Side-chain changes in a minibinder against a DUF2283 domain-containing protein

Our target is a DUF2283 domain-containing protein from the Terrabacteria group.

Target sequence: MAFDILLLKEKEDDTSVVYHFGPDENDLGLLWLDKSSGVVKELKQTSVNNSEAFFQKAAVKIRQHWKAGDFPEETCWAS

Starting binder: NRLYERAKSEYEALVEEEEPAEELQALGVRVAGQWSGLMTAAEYSAFMDAVEDLAPAPREEREARLDPVLDVLGDVARRN

Computed backbone of the complex, before any changes:
């Protein structure tokens, strides 16, 4: 199975959610999402040279879940 | 304002080249990151909502939906 970005939920509370994101389980950054506003912040980047591109795709994906009101334990962006 | 003009040029190019929705959304995330110290949470949300409305729009509507994206950035730029 091919995918661009893997997202794994680290934790969630009433106000926010934290996801690992990256090209595979061995190279994961962290992002944080505010549930009230939909603001997404990168807490830790992946180690690859194009780390910004992975965060950009992860942020798009997690905002889609935010709009749907769903924060799965594991999700991905496959193209 | 150089940040505004750069963002404007980049979005105009993506719309002109009819790039896919993911490219328009990815540019939005990058601009929001570059401007993060300049935007309030409300401005971030308004900008990202406008980008998310623009990106899936039919190609014939994209130029019109670009206006709200640039309006939010222009307002942020003028305040800073």
């Amino acid at each position: 199975m091919a995918f661009d970005i893997l997202l794994l939920k680290e934790k969630e509370d009433d106000t926010s959610v934290v996801y690992h994101f990256g090209p595979d389980e061995n190279d994961l950054g962290l992002l944080w999402l505010d549930k009230s506003s939909g603001v997404v912040k990168e807490l830790k980047q992946t180690s690859v040279n194009n780390s910004e591109a992975f965060f950009q795709k992860a942020a798009v994906k997690i905002r889609q879940h935010w709009k749907a009101g769903d924060f799965p334990e594991e999700t991905c962006w496959a193209s | 304002n150089r940040l505004y003009e750069r963002a404007k040029s980049e979005y105009e190019a993506l719309v002109e080249e009819e790039e896919p929705a993911e490219e328009l959304q990815a540019l939005g995330v990058r601009v929001a990151g570059q401007w993060s110290g300049l935007m309030t949470a409300a401005e971030y949300s308004a900008f990202m909502d406008a980008v998310e409305d623009l990106a899936p729009a039919p190609r014939e509507e994209r130029e019109a939906r670009l206006d709200p994206v640039l309006d939010v950035l222009g307002d942020v730029a003028r305040r800073n």

All the structures and binding effects here come from computation, not from measurement.

We begin with E52I. In the starting design, our first parent, Glu52 on binder helix 3 forms salt bridges with the target's Arg63 and Lys67. Predicted affinity goes sharply down. The variant has no reliable bound arrangement, plausibly because isoleucine offers those basic residues no negative charge.

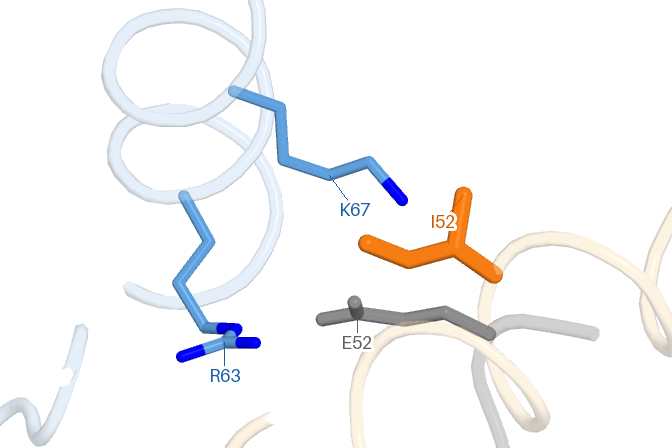
E52I beside target Arg63 and Lys67, with the old side chain gray, the new one orange and target residues blue. Each close-up shows one of several predicted models, with close polar atoms joined by dashes; the text counts only contacts that most of the models share.

Next is V29L, on binder helix 2, where valine rests against the target's Phe55, Gln56 and Ala59. For this variant, binding is expected to deteriorate. Leucine's contacts are uncertain, but the site may be too snug for a longer side chain.

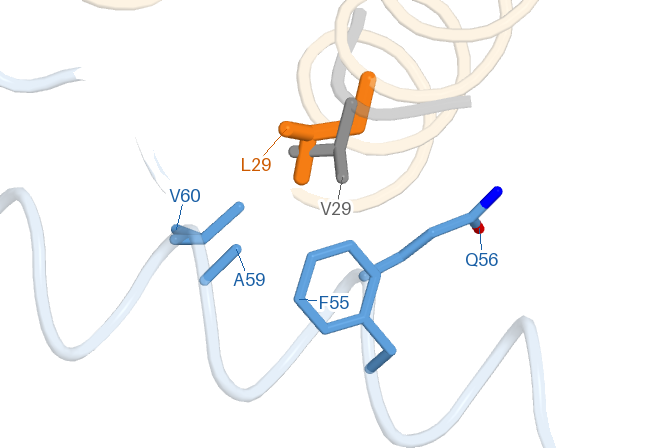
V29L with target Phe55, Gln56, Ala59 and Val60.

E43D shortens an acidic residue on binder helix 3 that has no lasting contact with the target. In silico, affinity improves over the parent, and we carry Asp43 forward. Aspartate makes no steady contact either, so the contacts do not explain the gain.

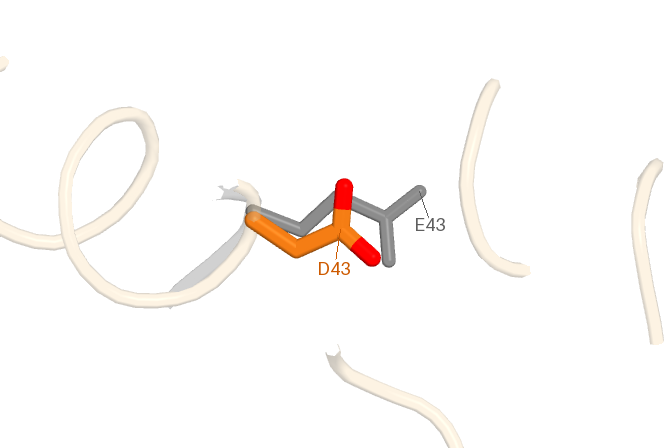
E43D, with no target residue near enough to draw.

Now take Y44W. Tyr44, on binder helix 3, lies against target Val39 and hydrogen-bonds to the backbone of Val40. This variant is predicted to bind less tightly than the parent. Tryptophan touches target Val39, Val40 and Arg63, while binder Ser45 gains a hydrogen bond to the backbone of target Ser37 and binder Glu52 leans on Arg63. Apparently none of this makes up for losing the tyrosine's hydrogen bond.

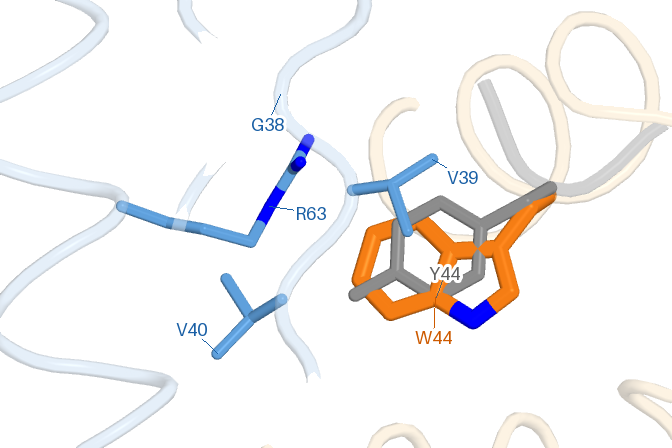
Y44W with target Gly38, Val39, Val40 and Arg63.

A26P replaces an alanine on binder helix 2 that only grazes the target's Gln56 and Val60. Predicted affinity goes sharply up, and this becomes the parent. Proline settles against Val60, although binder Glu22 loses contact with target Trp77. Proline often disrupts helices, but here its ring may pay its way by covering a hydrophobic surface that alanine hardly reaches.

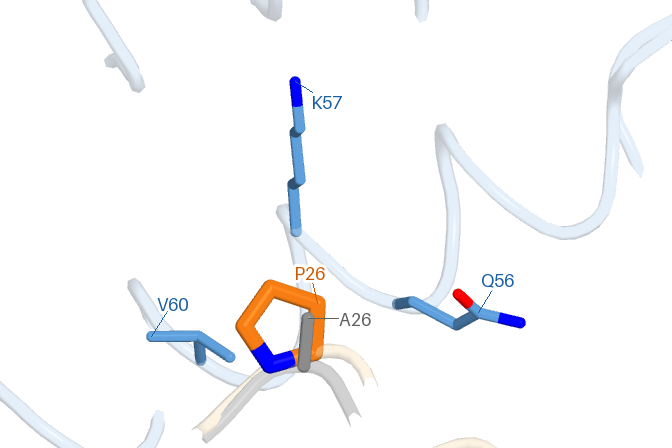
A26P with target Gln56, Lys57 and Val60.

P26N/R30S changes binder helix 2 in two places: Pro26, which sits on target Val60, and Arg30, which lies against target Gln56. Modelled binding weakens. Asn26 contacts Gln56 instead of Val60, and Ser30 merely brushes Gln56 and the target's own Glu52. Binder Glu22 gains a salt bridge to target Lys57, and binder Tyr44 meets target Gly38. Lost packing may outweigh these additions, but we cannot assign the cost to either change alone.

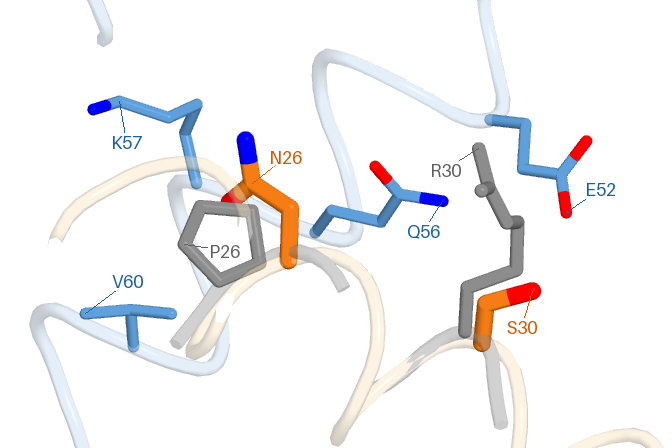
P26N/R30S with target Glu52, Gln56, Lys57 and Val60.

What about P26L, which replaces only the proline resting on target Val60? In silico, affinity is about on par with the parent, and we keep proline. Leucine reaches target Gln56, Lys57, Val60 and Trp77, and binder Glu22 regains Trp77. The tie suggests that nonpolar contact with Val60 is what counts here, with wider reach adding little.

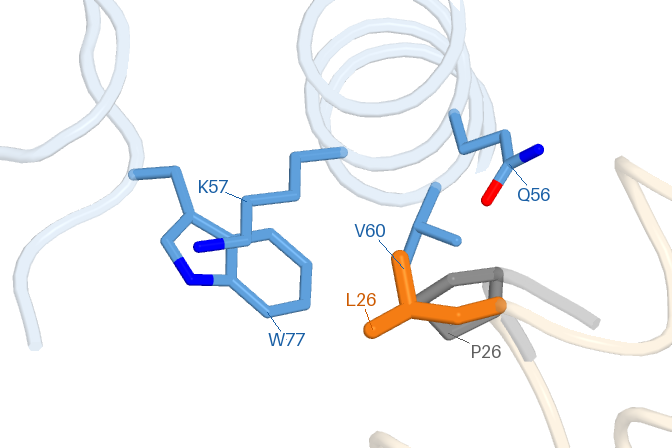
P26L with target Gln56, Lys57, Val60 and Trp77.

Next door on helix 2, Q25Y replaces the binder's Gln25, which also lies against target Val60. This variant is predicted to bind far less tightly than the parent. It cannot be placed on the target with confidence; perhaps a rigid ring cannot fit where the slender, flexible glutamine does.

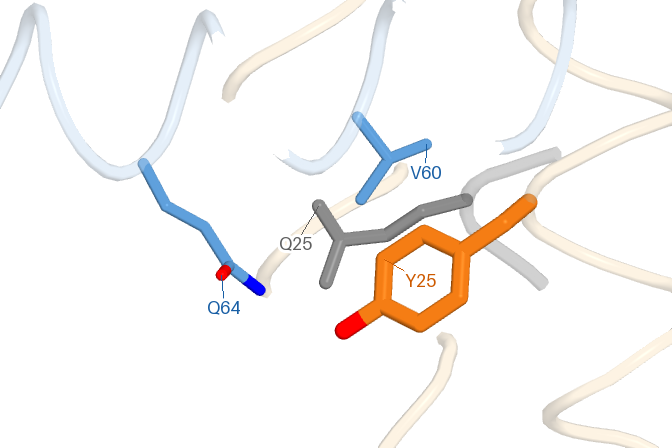
Q25Y with target Val60 and Gln64.

Back on binder helix 3, D49Y replaces an aspartate that forms salt bridges with target Arg63 and Lys67. Computed affinity drops steeply. No dependable complex emerges, and the likely cause is the loss of a negative charge facing this basic patch.

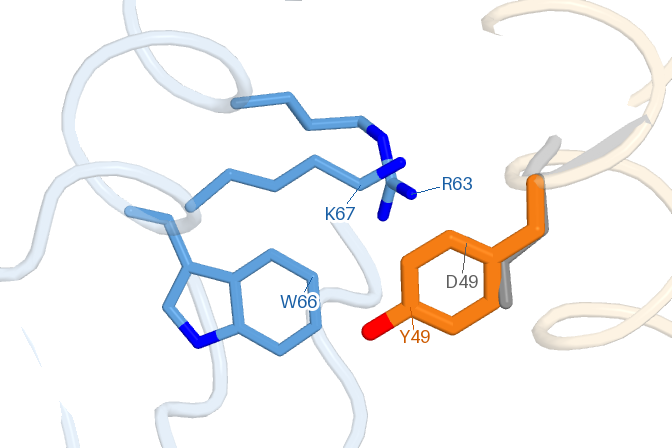
D49Y laid onto the parent's pose, with target Arg63, Trp66 and Lys67.

M48H changes the neighbouring binder residue, a methionine lying against target Arg63. Binding is expected to deteriorate greatly. We have no trustworthy contacts for histidine, but a shorter, more polar ring probably cannot follow the arginine's side chain as flexible methionine can.

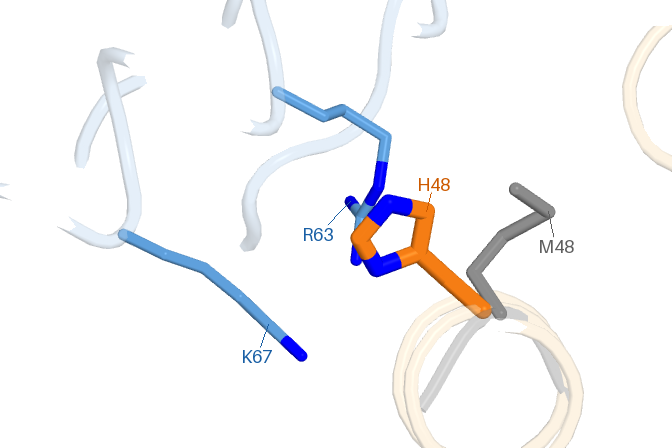
M48H laid onto the parent's pose, with target Arg63 and Lys67.

Q25F/V29T takes us to binder helix 2, where Gln25 meets target Val60 and Val29 meets target Phe55, Gln56 and Ala59. In silico, affinity falls far below the parent's. Phe25 touches Val60 and target Trp77, while Thr29 keeps only Gln56, now with a hydrogen bond. The binder shifts, its Pro26 leaving Val60 and its Arg30 leaving Gln56. Bulk at 25, polarity at 29 or both could be unseating the helix.

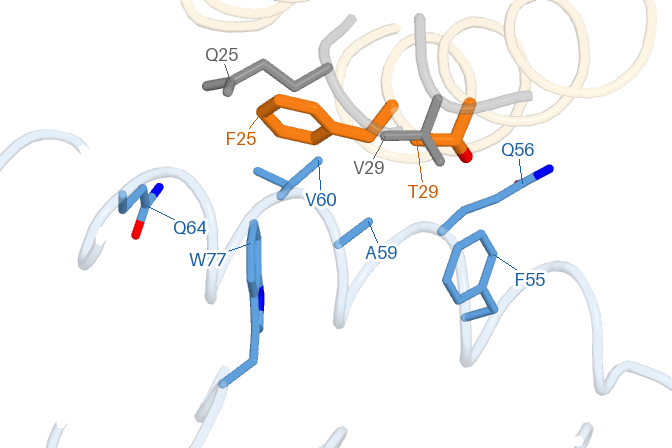
Q25F/V29T with target Phe55, Gln56, Ala59, Val60, Gln64 and Trp77.

Y44S revisits the binder tyrosine that covers target Val39 and bonds to the Val40 backbone. The variant is predicted to bind much less tightly than the parent. Serine scarcely reaches Val39, and the hydrogen bond is gone. Taken with tryptophan, this suggests that the site needs both a ring for packing and a hydroxyl held far enough out.

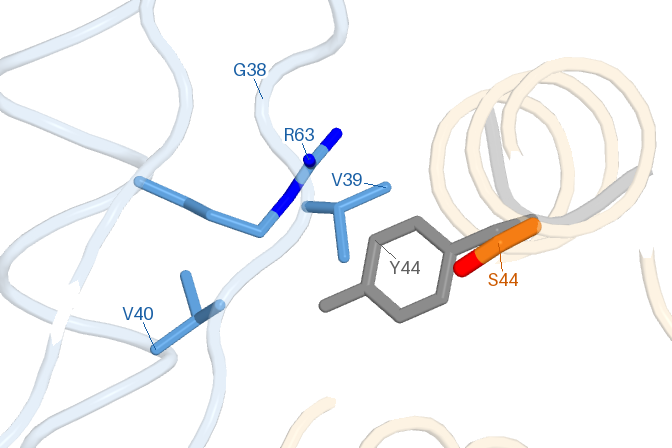
Y44S with target Gly38, Val39, Val40 and Arg63.

Q25L puts leucine where the binder's glutamine meets target Val60. Predicted affinity goes a long way down. Leucine still touches Val60, so the contacts do not account for the loss. Glutamine's polar tip or slim shape may matter, since leucine and the aromatic replacements all lack its amide and are bulkier near the backbone.

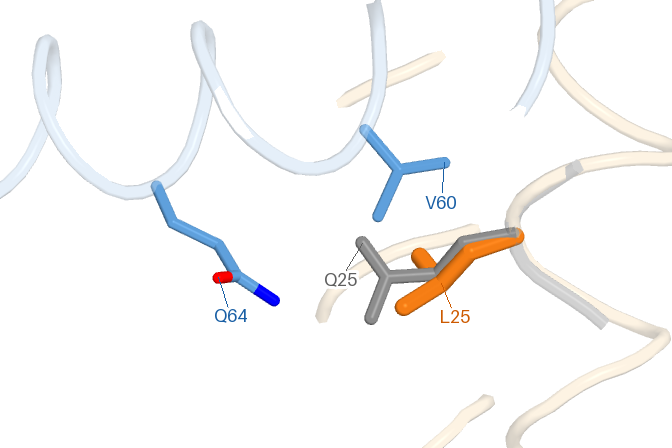
Q25L with target Val60 and Gln64.

With D49I we return to the binder aspartate paired with target Arg63 and Lys67. Modelled binding deteriorates severely, and no convincing bound arrangement appears. Isoleucine and tyrosine differ in shape yet fare alike, which points to the missing charge.

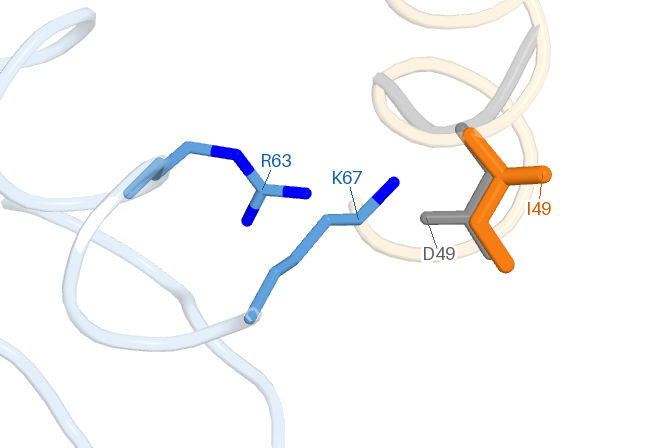
D49I laid onto the parent's pose, with target Arg63 and Lys67.

N1S/E5D changes Asn1, in the binder's opening loop, and Glu5, on its helix 1, neither in steady contact with the target. In silico, affinity improves over the parent, and both changes are carried forward. The new residues make no lasting contact either, so the interface offers no explanation, and we cannot say which change helps.

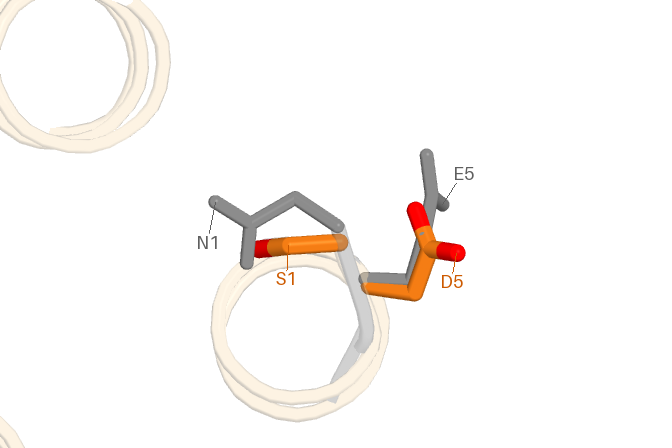
N1S/E5D, with no target residue near enough to draw.

Q25F/P26T replaces the adjacent glutamine and proline on binder helix 2, both resting on target Val60. This variant is predicted to bind far less tightly than the parent. Phe25 keeps Val60, but Thr26 contacts target Gln56 instead, and binder Arg30 loses Gln56. Binder Glu22 gains packing and a salt bridge with target Lys57, and binder Tyr44 touches target Gly38. Either change could be responsible, by disturbing the fit around Val60.

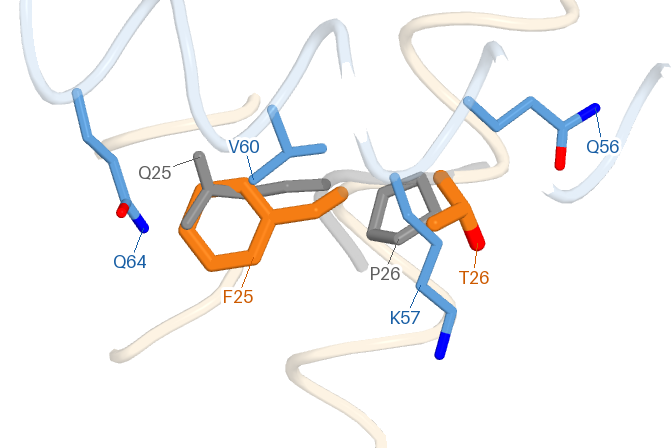
Q25F/P26T with target Gln56, Lys57, Val60 and Gln64.

The best design overall carries N1S/E5D/A26P/E43D. It is predicted to bind far better than the start, and its interface is modelled with confidence.

Its sequence is: SRLYDRAKSEYEALVEEEEPAEELQPLGVRVAGQWSGLMTAADYSAFMDAVEDLAPAPREEREARLDPVLDVLGDVARRN

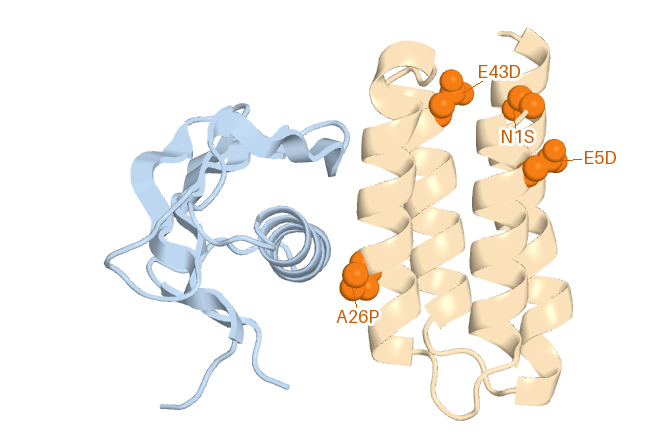
The whole final complex, with the target pale blue, the binder pale orange and side chains that differ from the start as orange spheres.

So what does this target want from a binder? On binder helix 2, the predictions favor a close fit against the target's helix: glutamine at 25 and a nonpolar residue at 26, proline or about equally leucine, both on target Val60. They favor valine over leucine at 29, against target Phe55, Gln56 and Ala59. Binder Arg30 also rests on Gln56, though no variant tests it alone.

On binder helix 3, they favor tyrosine at 44, covering target Val39 and bonding to the Val40 backbone, methionine at 48 along target Arg63, and the acidic Asp49 and Glu52 facing target Arg63 and Lys67. They also favor binder Asp43 and the Ser1 and Asp5 pair, for reasons the contacts do not reveal.

The predictions argue against trading those interface acids for hydrophobic residues, and against leucine or aromatics at 25, tryptophan or serine at 44, and histidine at 48. Throughout, they favor keeping these particular interactions over simply touching more of the target.